Changing side chains on a minibinder for a MarR family regulator

The target was a MarR family winged helix-turn-helix transcriptional regulator from Streptomycetaceae: MVVEPVRSNAAQACPDADELALLKRWHALQSGVRRLTDDMLADVEAEQGLAPSSFQALMFLVTAPGQAAPMNQLSAALGFSTAGTTKLVDRLADAGLVERRPSDADRRVVYTALTSAGAESVLAASRSLARTLRARVVAPLGEDVFQALSEAVGSLDPFGTAPGTPPNGSPAVPSCP

The starting binder had 72 residues: MIYNVKEFKEWLKELKEELIEELGVSPEQVEFAVWFVDQAFENVKRKGTFTEEELEEYAERLKQFLLFLKKQ

Predicted complex (target, then binder):
């Protein structure tokens, strides 16, 4: 006499073997992408001297109006405490990548402003990130596999592009010194 | 007013075309600028909805970064 699984007669509290296999495969994908991302940001730091949080801060500033932001806005964008943001800004200022300015409108508000060296640094870091992405991901997978991976994720992501339309049209690329 | 992801994507497509014409920048410069601005907007994008103020900030950041690139 074979006893049937009771899954339909009682709520199963734990995933079954097939469900667990799916969860494990998804966890492996999540963890692998996280480790690759961390490794790429570590490469950028080694090449450019720009820690991941510093890179994030400079990306926020370079896109800001006037390439400057008040300390509370920078703290919120980075998800750091005020003390943590102050330490980061001190480090960037010591490196000549940002400078502090008082606000003309409210002298209690201090702006952190990108210097020309800071702007050069964040652009160099973006090129460094592209290089490590090629070395760690695109070259080992090959272009076709990487493109298929990108398209598969994009088909699930609401912000993704439509399948079968590559985003890389070929107008002349401006030099970004 | 609240915009969904589809409305954001249509709005951004039109904005990119306008910026190319207005600023004389290439499509690749615009895609590079979008990549940069998206780093600052990741939390907003994860919501999946956008206020008019958020779209205005996005457009302003995109335009400011493109003007910065032209000066390089």
């Amino acid at each position: 006499m074979v006893v049937e699984p009771v899954r339909s007669n009682a709520a199963q509290a734990c995933p079954d073997a097939d469900e667990l296999a799916l969860l494990k495969r998804w966890h492996a994908l999540q963890s692998g992408v996280r480790r690759l991302t961390d490794d790429m940001l570590a490469d950028v730091e080694a090449e450019q001297g720009l820690a991941p949080s510093s890179f994030q801060a400079l990306m926020f500033l370079v896109t800001a109006p006037g390439q400057a932001a008040p300390m509370n806005q920078l703290s919120a964008a980075l998800g750091f405490s005020t003390a943590g943001t102050t330490k980061l800004v001190d480090r960037l200022a010591d490196a000549g990548l940002v400078e502090r300015r008082p606000s003309d409108a409210d002298r209690r508000v201090v702006y952190t402003a990108l210097t020309s060296a800071g702007a050069e640094s964040v652009l160099a870091a973006s090129r460094s990130l592209a290089r490590t992405l090629r070395a760690r991901v695109v070259a080992p997978l090959g272009e076709d596999v990487f493109q298929a991976l990108s398209e598969a994720v994009g088909s699930l992501d609401p912000f993704g592009t439509a399948p079968g339309t590559p985003p890389n049209g070929s107008p002349a690329v401006p030099s970004c010194p | 007013m609240i915009y969904n992801v589809k409305e954001f994507k249509e709005w951004l497509k039109e904005l990119k075309e306008e910026l190319i014409e207005e600023l004389g920048v290439s499509p690749e410069q615009v895609e590079f600028a979008v990549w940069f601005v998206d780093q600052a907007f990741e939390n907003v994008k994860r919501k999946g909805t956008f206020t008019e103020e958020e779209l205005e900030e996005y457009a302003e950041r995109l335009k400011q970064f493109l003007l910065f690139l032209k000066k390089q």

The binder's second and third helices lay against a largely nonpolar, helical patch of the target that included M59, F60, V62, T63, L123 and S126. Its first helix met a target loop around P158 and F159. All structures were computed, and the effect of each change was inferred from those predictions, not measured. Each mutant was built on the working design, the best binder up to that point, and compared with it.

The first mutant was V5N+E28W. Binder V5 had rested on target P158 and F159, and binder E28 on target P171. The pair was predicted to be highly detrimental to binding. N5 hydrogen-bonded to the backbone of target P158, but W28 only grazed the target, the binder shifted, and its K9 slipped off target F159. The new bond apparently could not offset these disturbances.

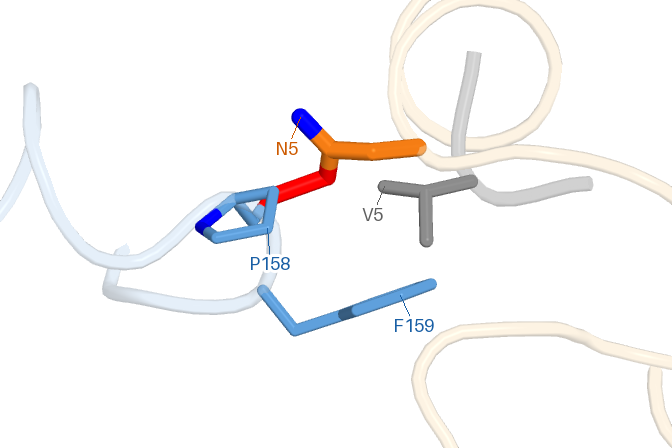
V5N beside target P158 and F159, with the old side chain gray, the new one orange and target residues blue. In every panel, a dashed line is a polar contact in that particular model; the text goes by what most predictions agree on, which may be fewer bonds.

In P27A+A40E+R61W, binder P27 had made no lasting contact, A40 had touched target F60, and R61 had lain across target F60, T63 and A64, hydrogen-bonding to T63 and the F60 backbone. This mutant was expected to bind far less strongly. W61 covered the same patch without those bonds, although E40 made its own to that backbone. Losing the arginine's bonds may have contributed.

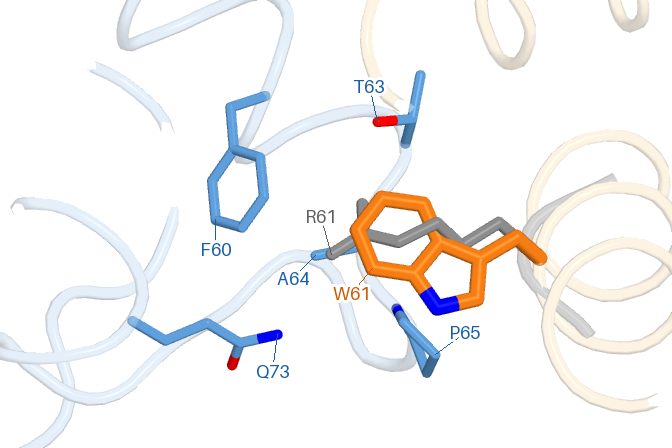
R61W with target F60, T63, A64 and P65.

E28A+F36R+F65H replaced binder E28, next to target P171, and two phenylalanines. F36 had sat among target M59, V62, T63, V122, L123 and S126, and F65 against target V62 and T63. Afterward, predicted binding was much looser, and no reliable placement emerged. Charged or polar groups were probably costly to bury in this nonpolar patch.

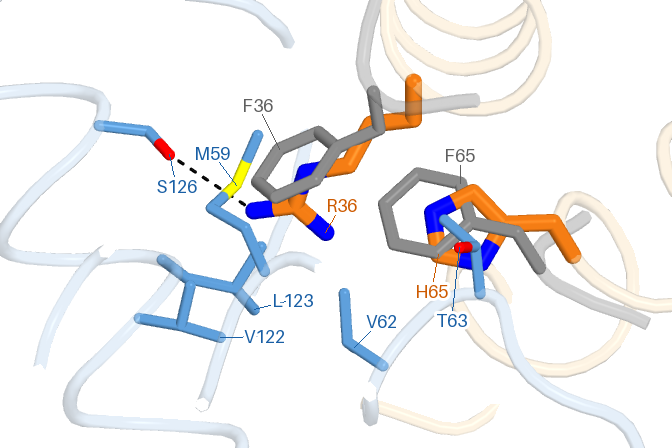
F36R and F65H with target M59, V62, T63 and L123.

F36H+F50I altered the same central phenylalanine along with binder F50, which had touched target F159. The mutant was computed to bind far less tightly than the working design. I50 kept its partner, but H36 retained only target M59 and a hydrogen bond to S126, while binder R61 left target F60. A polar ring seemed a poor substitute for broad nonpolar packing.

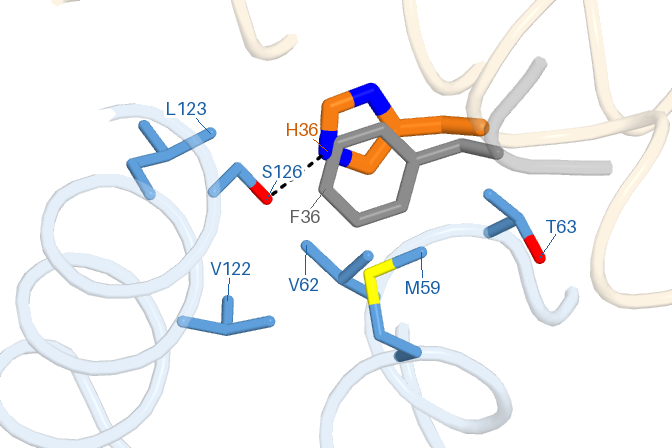
F36H with target M59, V62, L123 and S126.

F50Y+R61E+F65Q changed the binder residues facing target F159, F60 to A64, and V62 and T63, respectively. The set was predicted to harm binding severely. The model could not settle on a complex, perhaps because reversing a charge and removing a ring disrupted neighboring contacts around target T63.

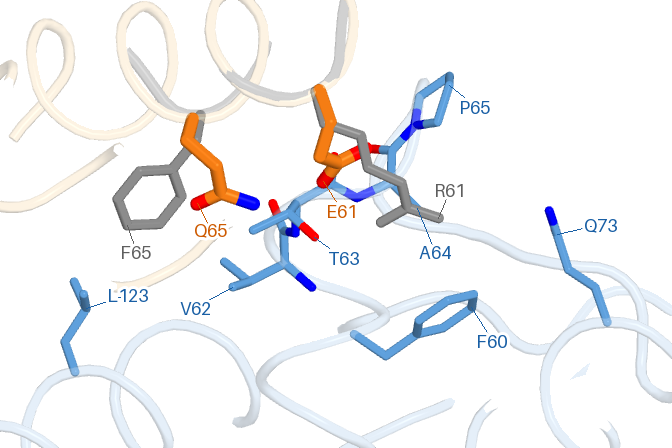
R61E and F65Q, laid onto the earlier design's pose, with target F60, V62 and T63.

In F8D+Q29L+L69I, binder F8 had leaned on target F159 and Q29 on target P174, while L69 had brushed target L123 and C176. This mutant was expected to bind much less strongly. The binder moved, I69 met target L123, L29 found no partner, and binder K45 lost target F159. D8 stayed against that ring, where a carboxylate was probably unwelcome.

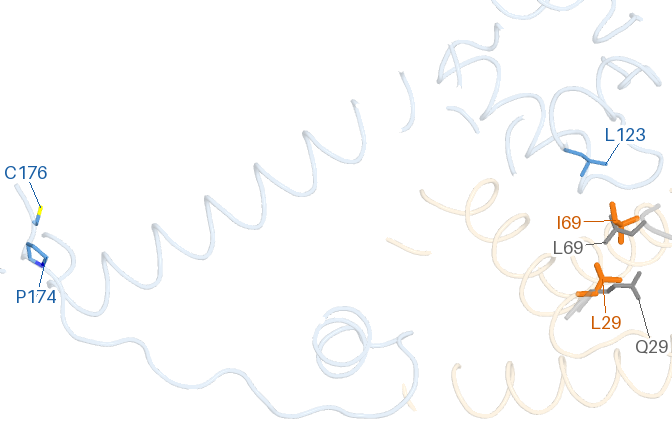
L69I and Q29L with target L123, P174 and C176.

F50W+E57Q enlarged the binder ring touching target F159 and neutralized binder E57, which had grazed target Q73. After these changes, modelled binding was looser. W50 still reached target F159 and Q57 held nothing, but the binder shifted and its F36 lost target L123. The bulkier ring may have nudged it out of place.

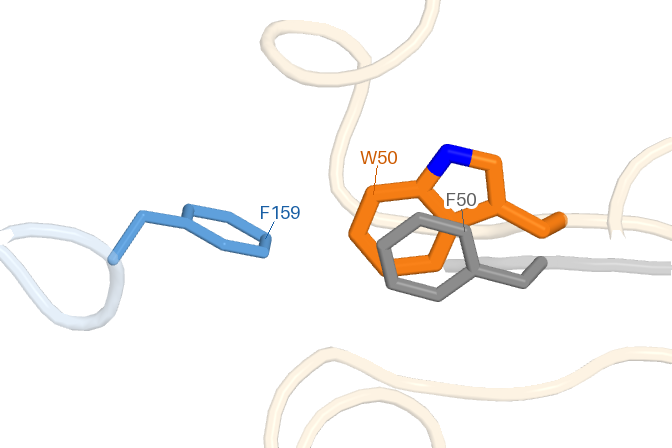
F50W with target F159.

A33G+K45L changed binder A33, which had no regular partner, and K45, which had lain against target F159. The mutant was computed to bind about as tightly as the working design, and was not kept. L45 preserved the contact, suggesting that the lysine's hydrocarbon stem mattered more than its charge.

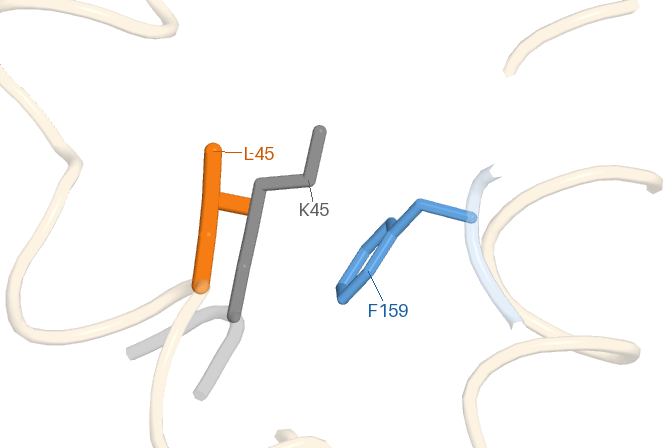
K45L with target F159.

In F32Y+E52K, binder F32 had pressed on target L123 and S126, and E52 had made no steady contact. The pair was predicted to benefit binding, and the mutant became the working design. Y32 now met target C176, and binder N43 hydrogen-bonded to the backbone of target A77, although binder F36 lost several partners. The new contacts may have outweighed the losses, but K52, despite staying clear of the target, could also have contributed.

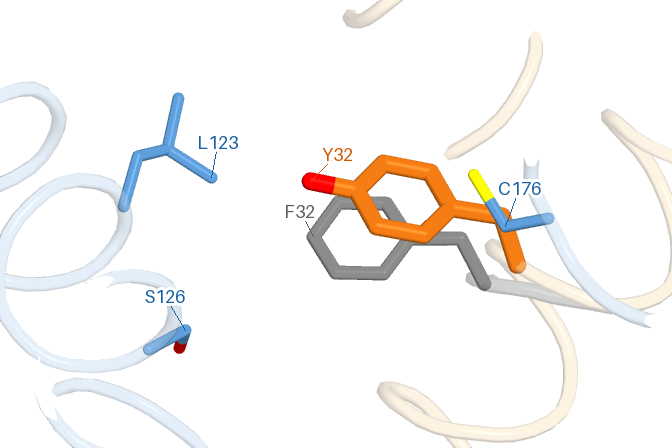
F32Y with target L123, S126 and C176.

E28F+F50S changed binder E28, by then without a steady partner, and F50, still on target F159. This mutant was expected to bind less strongly. F28 reached target V173, but S50 let go of target F159 and binder N43 lost its hydrogen bond. Serine was probably too small to stand in for the ring.

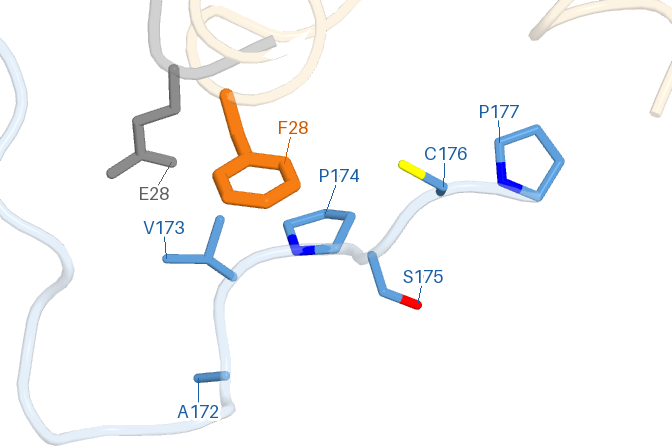
E28F with target A172, V173 and P174.

In W11F+F36M, binder W11 had no lasting target contact, while F36 had touched target V62, L123 and S126. With these changes, predicted binding was tighter, and both were carried forward. M36 settled on target M59, V62 and T63, and binder F65 reached target L123. Unlike arginine or histidine, methionine offered a flexible, nonpolar chain that plausibly fitted the patch. F11 remained off the interface, though an indirect effect was possible.

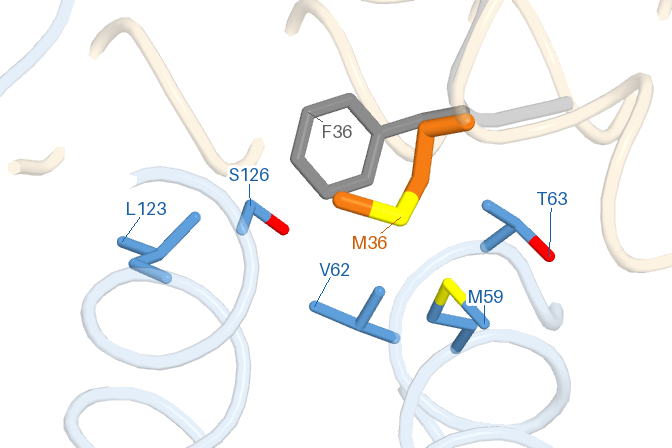
F36M with target M59, V62, T63 and L123.

V37T+R61E changed two binder residues that had touched target T63, with R61 also bonded to the backbone of target F60. The mutant was computed to bind far less tightly than the working design. T37 hardly reached target T63, and E61 bonded to it but lost target F60 and A64. A carboxylate cannot donate a hydrogen bond to a backbone carbonyl as arginine can, which may explain part of the loss.

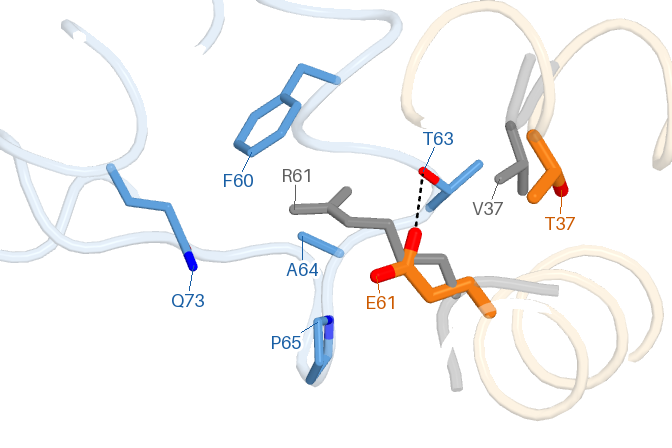
R61E and V37T with target F60, T63 and P65.

In E28W+N43F, binder E28 had rested on target A172, and N43 had bonded to the backbone of target A77. The pair was predicted to be roughly neutral for binding and was set aside. W28 spread over target P171, S175 and C176, while F43 had no partner. The gain and loss may have cancelled, or neither mattered much.

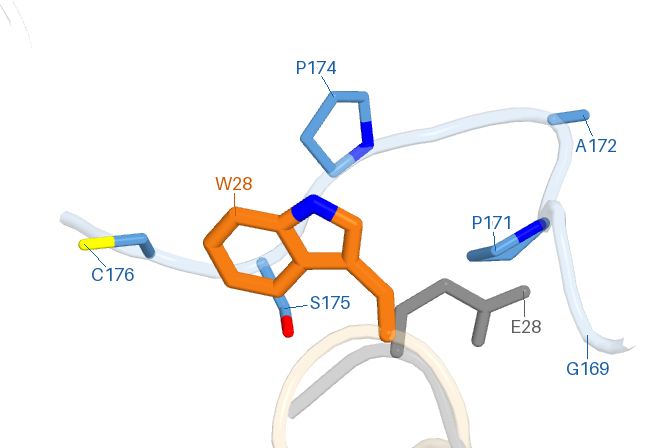
E28W with target P171, S175 and C176.

In Q29R+E60N+F65Y, binder Q29 had no steady partner, E60 had skimmed target P65, and F65 had touched target V62, T63 and L123. This mutant was expected to bind less strongly. Contacts at R29 and N60 were unaltered, but binder Y65 and F68 both lost target L123. The added hydroxyl may have fitted poorly among nonpolar neighbors.

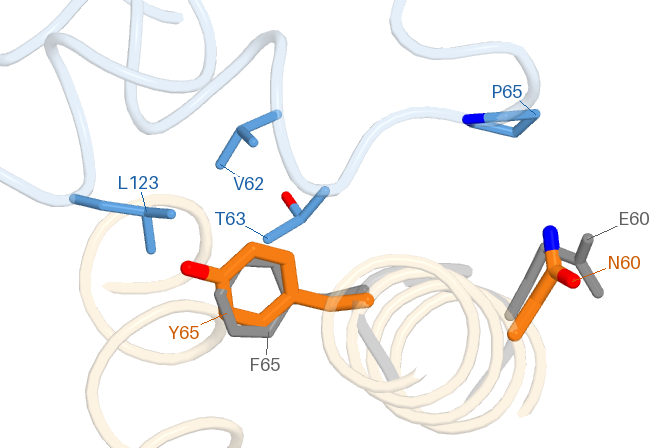
F65Y and E60N with target V62, T63, P65 and L123.

A40R+F50W+Q72L changed the binder residues touching target F60, F159 and P177, respectively. Afterward, modelled binding was much looser. The binder shifted, W50 stayed on target F159, and L72 met target A119 and L123. R40 bonded to target T63 and the F60 backbone, while binder R61 lost target F60, suggesting that the arginines competed for one spot.

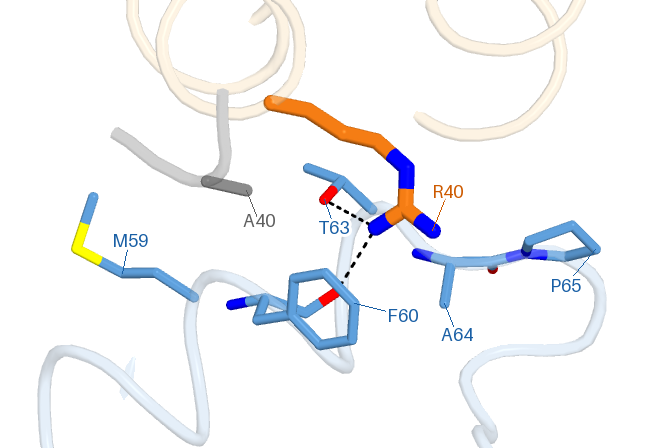
A40R with target F60, T63 and A64.

In Q39N+F41M+Q64N, binder Q39 had touched target M59, F41 had no regular partner, and Q64 had lain on target P65. The mutant was computed to bind more tightly than the working design and replaced it. N39 kept its partner, M41 had none, and N64 touched the target only lightly. Elsewhere, binder Y32 bonded to target S126, M36 reached target V122, and E60 met target P65. The helices may have seated better, but similar gains had appeared in rejected mutants, so the contacts gave no clear explanation.

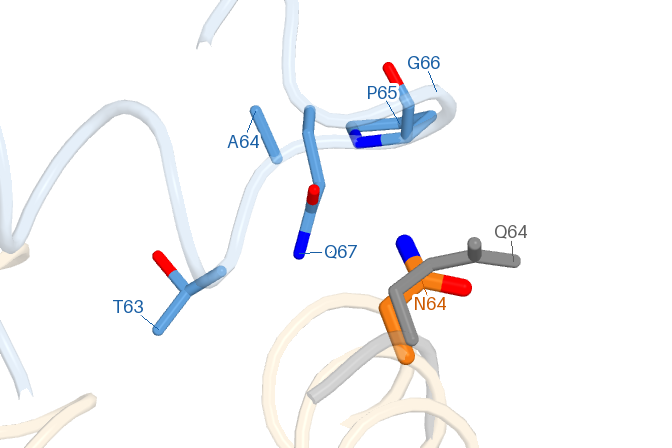
Q64N with target T63, A64 and P65.

F8K+E28M changed binder F8, which had touched target F159, and E28, again without a steady partner. The pair was predicted to be detrimental to binding. M28 merely brushed target C176, while binder K8, K45 and F50 were all off target F159. The ring at position 8 had probably helped hold that cluster together.

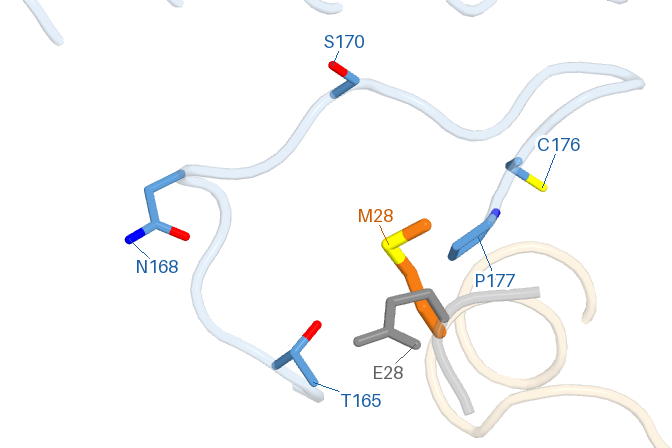
E28M with target N168, S170 and C176.

In A40L+R61F, binder A40 had touched target F60, and R61 had made its hydrogen bonds to target F60 and T63. This mutant was expected to bind less strongly. L40 spread onto target M59 and T63, but F61 only rested on target T63, and binder M36 and V37 lost that residue. Crowding and the missing arginine bonds were both plausible causes.

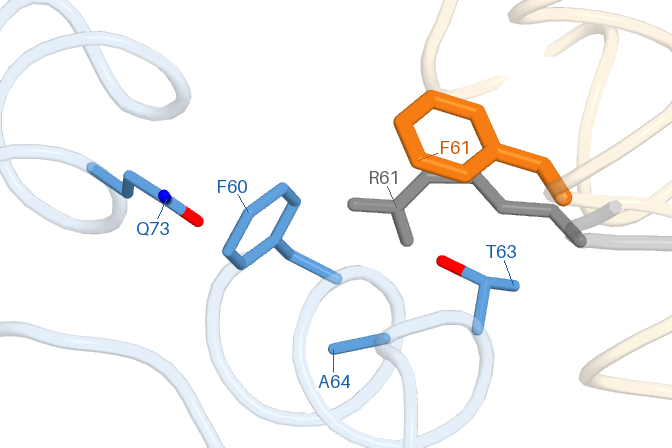
R61F with target F60, T63 and A64.

The best design overall combined F32Y+E52K, W11F+F36M and Q39N+F41M+Q64N. It was predicted to bind far better than the starting binder, with a confidently modelled interface: MIYNVKEFKEFLKELKEELIEELGVSPEQVEYAVWMVDNAMENVKRKGTFTKEELEEYAERLKNFLLFLKKQ

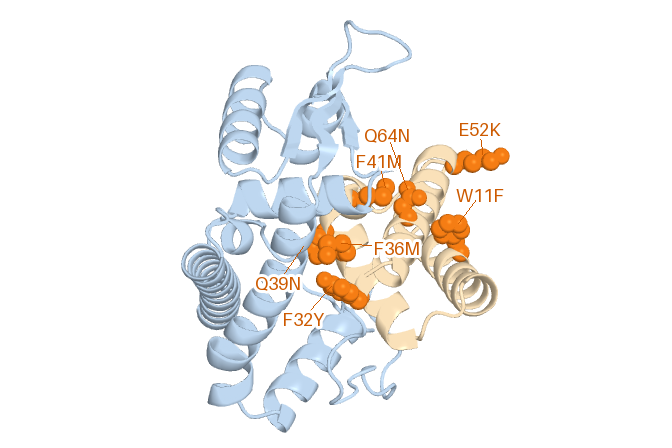
The final complex, with the target pale blue, the binder pale orange and side chains that differ from the start as orange spheres.

Because every mutant carried several changes, the lessons for single positions remained inferences. The predictions favored nonpolar side chains over the target's helical patch: binder M36 on target M59, V62, T63 and V122, with binder F65 and F68 on target V62 and L123. Beside them, binder Y32 combined ring packing with a hydrogen bond to target S126, and binder W35 lay on target S126 and L129. Every mutant with a more polar side chain at binder position 36 or 65 fared worse.

Around target F60 and T63, the predictions favored binder R61, which could both pack and donate hydrogen bonds, with a small alanine at position 40 leaving it room. Acidic or aromatic replacements for the arginine, and larger ones for the alanine, appeared only in poorer mutants. Around target F159, they favored keeping binder V5, F8, K9 and F50, and avoiding a charge at position 8, while position 45 accepted lysine or leucine. Extra contacts from binder position 28 to the target's C-terminal tail brought no evident predicted gain.